The target is bacterial mannose-6-phosphate isomerase.

Target sequence: MQRVVVANQARFAAEKMQKVPLFESGRFFCDLYCLAPGQSQRVHSHAESDKVYYVLSGRATIQVGGEVDEVDAGIAVLAPAGLAHGVDNRTAGPVTLLVFMAPRPEHG

Starting nanobody sequence: QLQLVESGGGLVQAGGSLRLSCTASGSAYLMGWFRQGPGKEREFVAVINLDRSETYYVDSVKGRFTISRDNAKNTLYLQMNSLKSEDTAVYYCAAKVESFDGKTYWGKGTRVTVSS

A model of the two together, with the target as the first chain:
């Protein structure tokens, strides 16, 4: 079986948030997002793919469409295809999220 | 455009104390301190959120440095106690104003030199 200890994969950089690939296939991929205080994934959308944010540690601020909420660890959020979405760390501590998308978007 | 002006740097003997200040031209939801030692990369020191309920420190300064802020004056502080020669660096104030945009505002820095 392919397995990882997700907590051991976390890495942070001062310049920008980090995306750590965990698993990938032709149908989806699964990343660990690592956000130091004040870092973000900019608001964007995917026309054909759904995205799930699962907060592993810390408290994330997540936008889906016109809604913005603070999301504690242990909570998952769906960003459906076509809706604007993003994640921000407005806290003074690190934030990590498990993130996957299906179907896998085209290259680029 | 947010402007940040640091002050309070100087020469101090090891074991001594120093207080840095950073005055911001407006409000920021997250403010912090970074430092860059000679020949080193800029590193995180401490950060505090707007309502002052959350702080975070790099391990090397825990118990010696205290971050605080005065929101009425838009001013950030770093109280540095028990200073060591390895604390010698240019200290930079940093701030975040906009969610989801990632832009960090930086001051020009204030130099701290710790002599043995």

All structures and outcomes described here are model predictions, and none has been checked by experiment.

## Trial 1

What does S99G/D101G/G102A/T104M do to the starting design?

The variant ranks far higher and becomes the parent, the design to build on until another outperforms it. S99 hydrogen-bonded to target D88 and R90; now the G99 backbone bonds to R90 and the G101 backbone to D88. M104 gains contact with target G38, while binder R42 and F44 reach target A14 and A36. Glycine's flexibility and the removal of a negative charge near D88 may help the loop settle, though no mutation is tested alone.

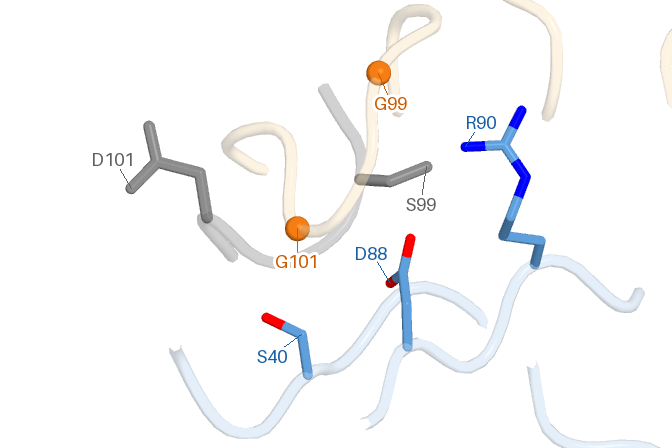
S99G/D101G, with old side chains in gray, new residues in orange and target S40, D88 and R90 in blue. Each close-up shows one of several predicted models, with close polar atoms joined by dashes; the discussion ignores those that don't recur across predictions.

## Trial 2

How does Y29A/V47L/T55Y/F100I compare with the parent?

It underperforms badly in silico, with no reliable pose. In the parent, F100 lies across a largely nonpolar patch that includes target V43, I62, V68 and V87. A smaller, branched isoleucine may cover it poorly, though the other mutations could contribute.

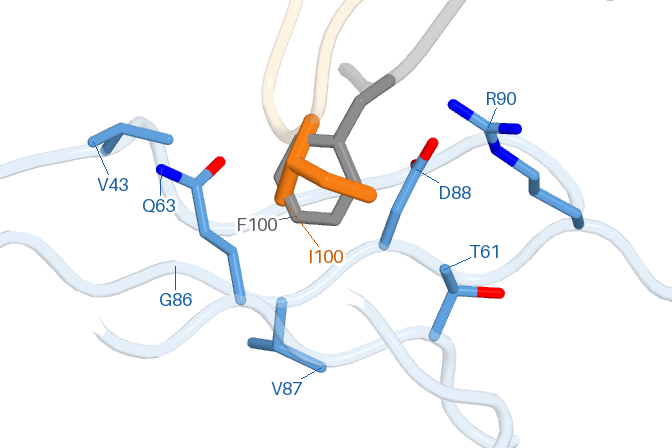
F100I beside target V43, T61, Q63 and V87.

## Trial 3

What follows from S53G/G99S/G101P/M104A?

A much weaker binder is expected, and its placement is uncertain. Proline stiffens the backbone and lacks an amide hydrogen, which could break the bond G101 makes to target D88. Alanine also lacks M104's reach toward target G38.

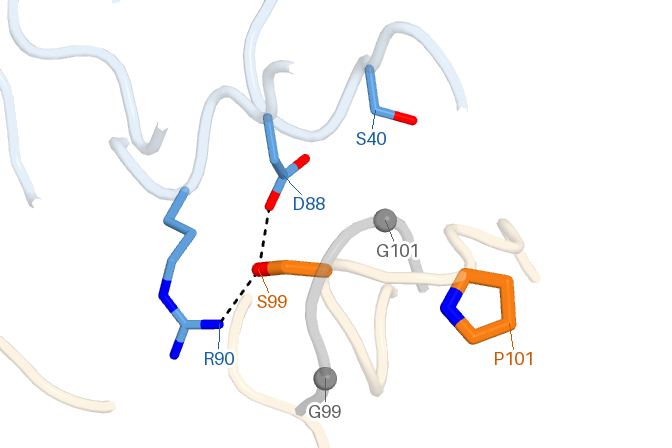
G99S/G101P near target S40, D88 and R90.

## Trial 4

Where does Y29S/T55I rank?

It ranks higher and becomes the new parent. Y29 rested against target R90, whereas S29 has no lasting contact, and position 55 only grazes target A92 with either side chain. These contacts do not explain the gain.

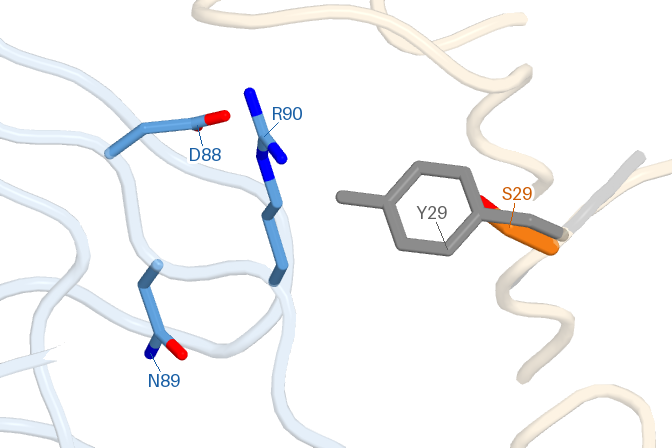
Y29S near target D88, N89 and R90.

## Trial 5

How does N49R/I55T/G101N/M104P fare?

It ranks far lower. Binder R49 gains a hydrogen bond to the target R90 backbone, but both it and binder R52 sit near target R59, where like charges probably repel. N101 trades the backbone bond to target D88 for contact with target R42, and P104 loses target G38.

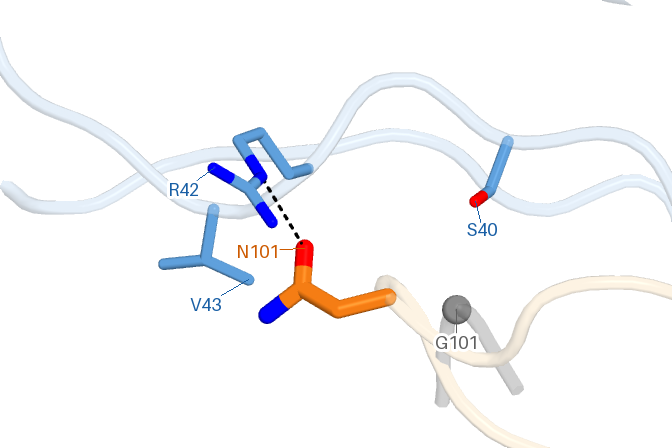
G101N near target S40, R42 and V43, with the parent overlaid on the new pose.

## Trial 6

What is the effect of I48L/I55F/Y56W/F100N?

This variant is expected to be a much weaker binder. W56 keeps the tyrosine's contacts with target A92, G93 and P94, and positions 48 and 55 remain peripheral. Small, polar N100 leaves the whole patch that F100 covered, making it the likeliest cause.

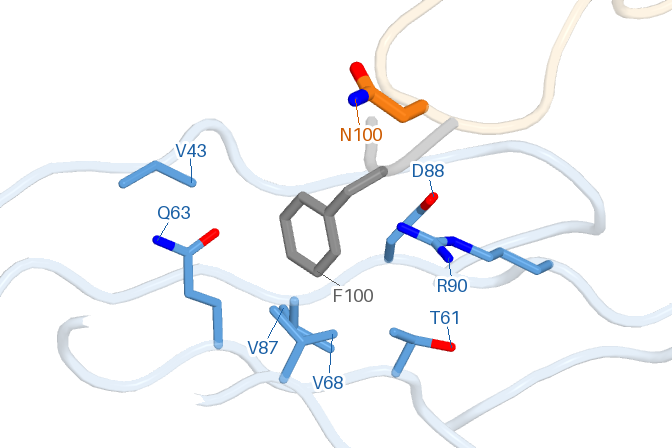
F100N beside target V43, T61, V68 and V87.

## Trial 7

What happens with I48V/Y56W/F100R/M104S?

The design falls far below the parent and cannot be placed with confidence. Arginine would bring a charge onto the target valines that F100 covered, and serine may be too short to replace M104 against target G38.

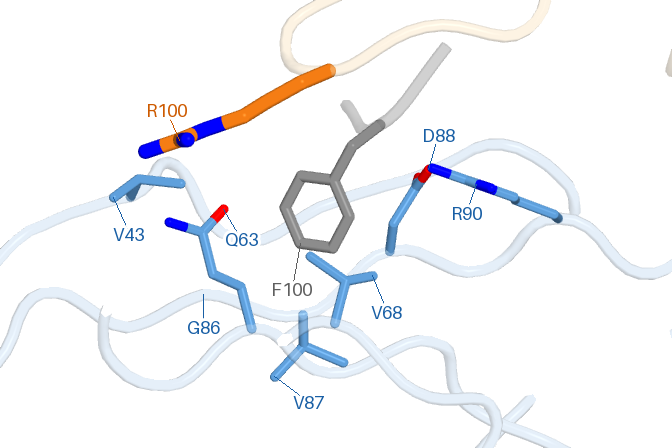
F100R overlaid on the parent's pose, near target V43, V68, D88 and R90.

## Trial 8

How does the parent respond to N49F/F100S?

The variant underperforms heavily in silico, and no dependable pose emerges. N49 had no stable target contact, while F100 had a broad footprint. Losing that ring probably matters most, and a phenylalanine at position 49 does not make up for it.

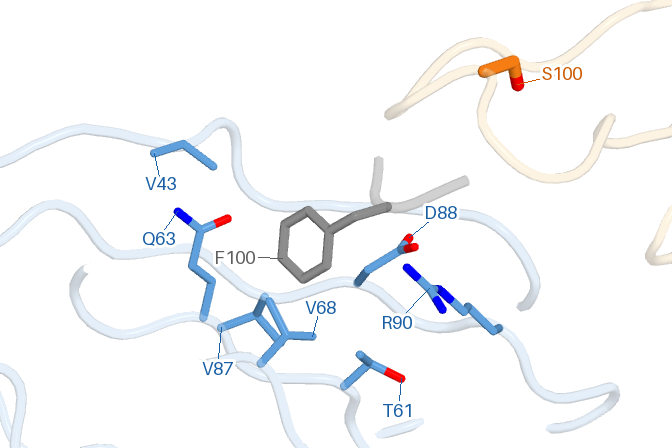
F100S overlaid on the parent's pose, near target V43, T61, V68 and V87.

## Trial 9

What comes of S29Y/N49S/V97I/G99A?

It ranks much lower. Y29 regains target R90, S49 and I97 stay off the target, and A99 remains marginal. Elsewhere, K96 loses its salt bridge to target D88, and F100 slips off target V68 and R90. The loop gains backbone hydrogen bonds, but its new fit appears less favorable.

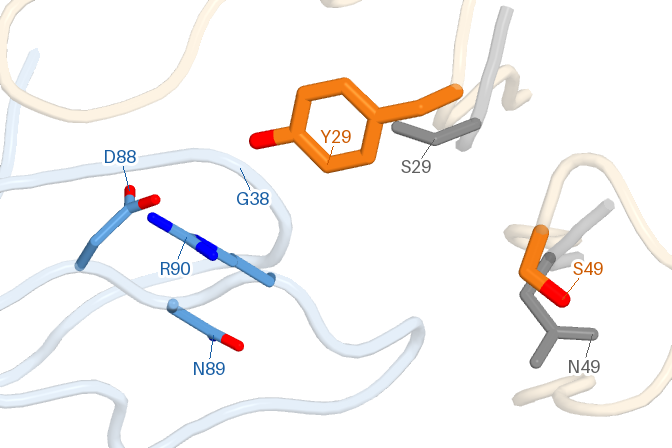
S29Y/N49S near target G38, D88, N89 and R90.

## Trial 10

And what of S29Y/V97I/E98D/G99A?

This one ranks about level with the parent, which is retained. Y29 again meets target R90, and D98 forms a salt bridge to it that E98 did not, while F100 loses target I62 and R90. The contrast with trial 9 could reflect that bridge, the retention of N49, or both.

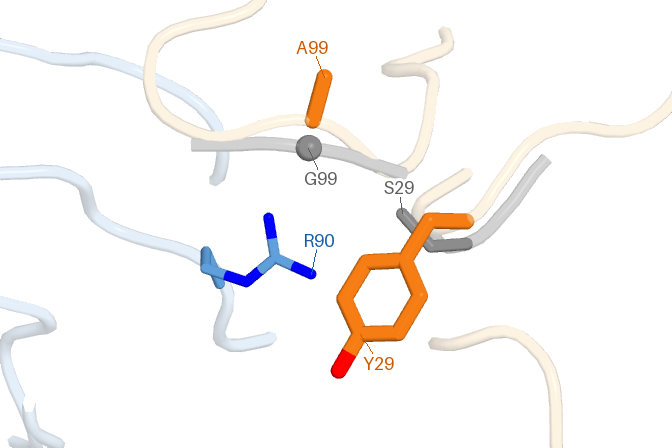
S29Y/G99A beside target R90.

## Trial 11

Does V47M/G101Q change the ranking?

Hardly at all, so neither mutation is kept. M47 sits against target P37 and A92, as valine did. Q101 preserves the backbone bond to target D88 and adds hydrogen bonds to the backbones of target Q41, V43 and V87. Binder F44, however, loses target F12, A36 and P94, which may cancel the benefit.

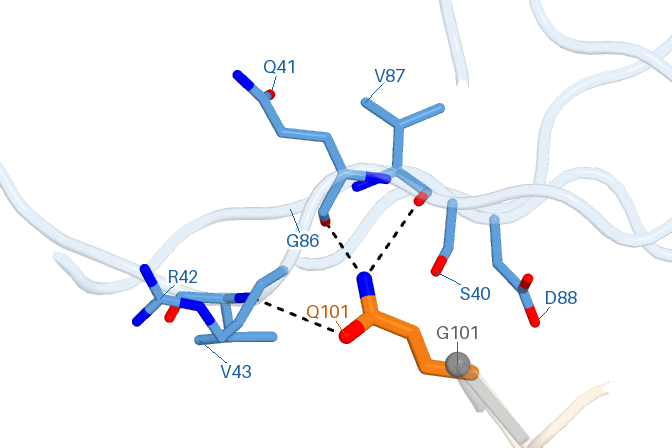
G101Q among target Q41, V43, V87 and D88.

## Trial 12

What is predicted for L30Y/V47M/K96Q/F100K?

A far weaker binder is expected, without a trustworthy pose. Glutamine cannot reproduce K96's salt bridge to target D88, and lysine replaces F100's flat ring with a flexible, charged chain. Tyrosine may also crowd L30's place against target R90 and T91.

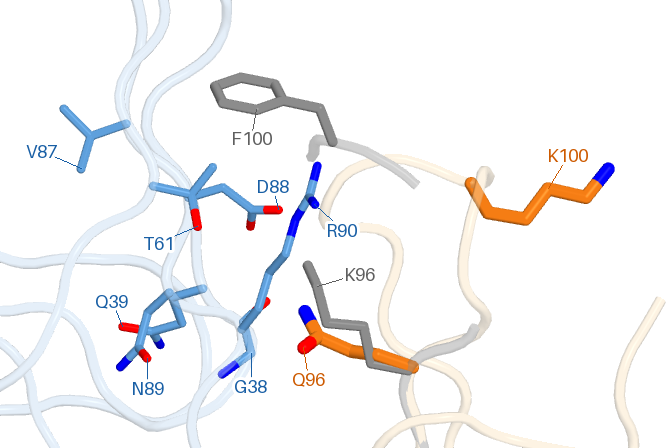
K96Q/F100K overlaid on the parent's pose, near target G38, V87 and D88.

## Trial 13

How does L30W/Y56F perform?

It underperforms greatly in silico, and its pose is unresolved even with F100 intact. Tryptophan may be too bulky beside target R90 and T91. Y56F removes a hydroxyl from the ring lying on target A92, G93 and P94, and the two effects cannot be separated.

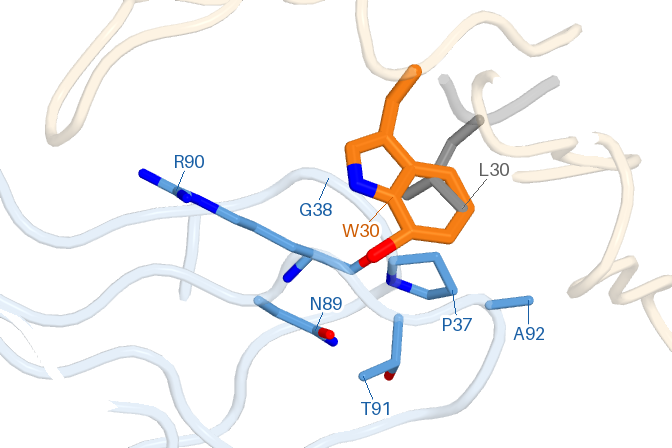
L30W near target P37, R90, T91 and A92.

## Trial 14

Where does S53G/K103R land?

It roughly ties with the parent and is not adopted. Neither position engages the target before or after. Binder E54 loses its salt bridge to target R59, while binder S29 and N49 gain hydrogen bonds to target R90, perhaps in compensation.

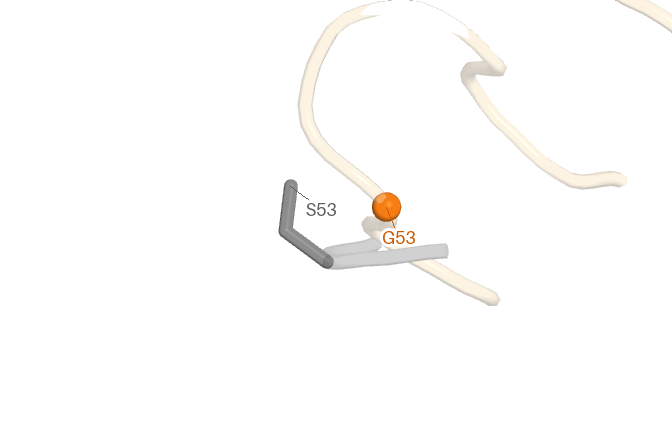
S53G, with no target residue close enough to be drawn.

## Trial 15

What does E54Q/G99Y do?

It ranks far lower. Q54 loses both the salt bridge to target R59 and the hydrogen bond to the target A92 backbone. Y99 leans on target R90, and binder F44 leaves target F12 and P94. Since trial 14 tolerates losing the bridge, the further lost contacts or tyrosine's bulk probably contribute.

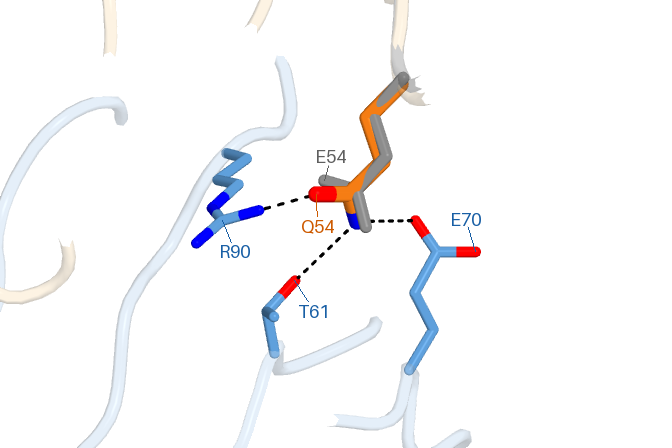
E54Q near target T61, E70 and R90, with the parent overlaid on the new pose.

## Trial 16

How does K96R/A102Y measure up?

It is expected to be a weaker binder. R96 keeps lysine's interactions with target G38 and D88 but brings its charge close to target R90, which F100 no longer touches. Repulsion is a plausible cause, although Y102, which only brushes G38, may share the blame.

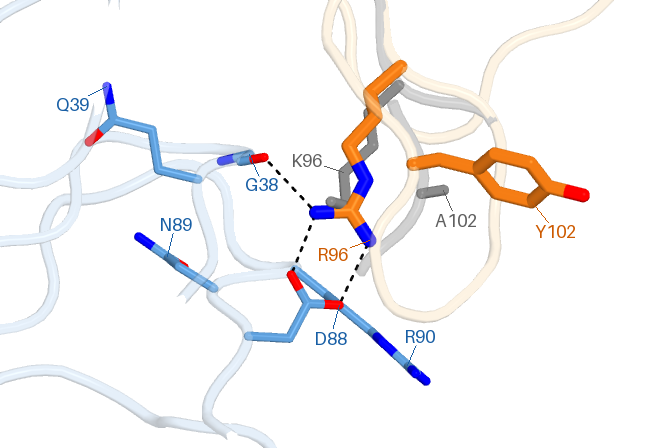
K96R/A102Y near target G38, D88 and R90.

## Trial 17

What results from V47L/F100K?

The variant ranks much lower and has no convincing pose. Leucine is a modest change against target P37 and A92, where methionine is tolerated in trial 11. Suspicion therefore falls mainly on the lysine replacing F100.

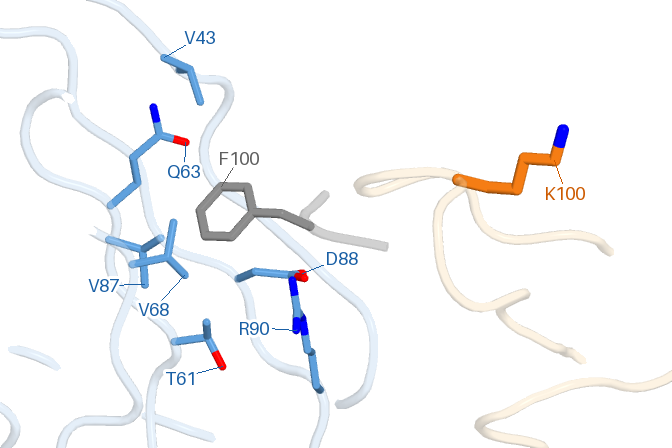
F100K overlaid on the parent's pose, near target V43, T61, V68 and V87.

## Trial 18

How does L30Q/V47F/Y56I/M104Y turn out?

It underperforms by a wide margin in silico, with no clear placement. In the parent, these side chains fit against the target loops at P37–G38 and R90–P94. Changing their shape and polarity together probably spoils that fit.

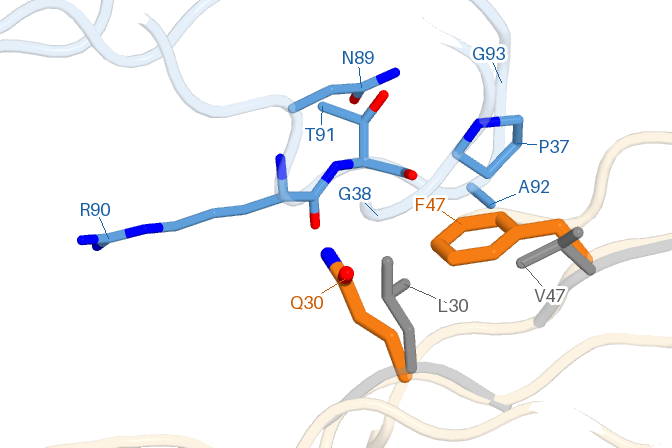
L30Q/V47F overlaid on the parent's pose, near target P37, R90, T91 and A92.

## Trial 19

What is the outcome of G99P/G101N/A102N/M104A?

Much weaker binding is predicted. N101 and N102 hydrogen-bond to target S40, but target D88 loses its links to binder positions 96 and 101, gaining one to the F100 backbone instead. A104 no longer reaches target G38. Replacing both glycines may force the loop into a less suitable shape.

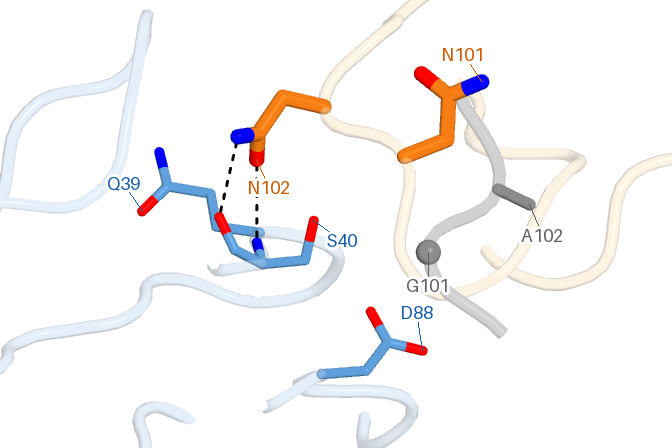
G101N/A102N near target Q39, S40 and D88.

## The resulting design

The best design comes from trial 4. It carries Y29S/T55I/S99G/D101G/G102A/T104M, ranks far higher than the start and has a confidently predicted interface.

Final sequence: QLQLVESGGGLVQAGGSLRLSCTASGSASLMGWFRQGPGKEREFVAVINLDRSEIYYVDSVKGRFTISRDNAKNTLYLQMNSLKSEDTAVYYCAAKVEGFGAKMYWGKGTRVTVSS

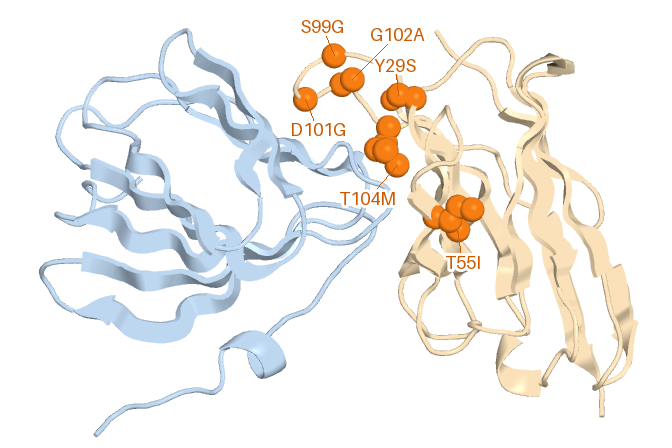
The final complex, with the target in pale blue, the binder in pale orange and side chains that differ from the start as orange spheres.

The predictions favor phenylalanine at binder position 100, covering the patch around target V43, I62, V68 and V87. Every variant replacing it ranks far lower, though each also carries other mutations. Nearby, they favor K96 pairing with target D88, M104 against target G38, and a loop that lets the backbone at 101 bond to D88. Glycines at 99 and 101 suit this arrangement, with A99 or Q101 tolerated in some combinations.

Along the target's loops, the preferred binder has aliphatic L30 and V47, aromatic F44 and Y56, and acidic E54 reaching target R59 and A92, while binder F34 and R42 rest on target A14. The predictions argue against small or charged residues at 100, bulky rings at 30, prolines in the 99–104 loop, and added positive charge near target R59 or R90.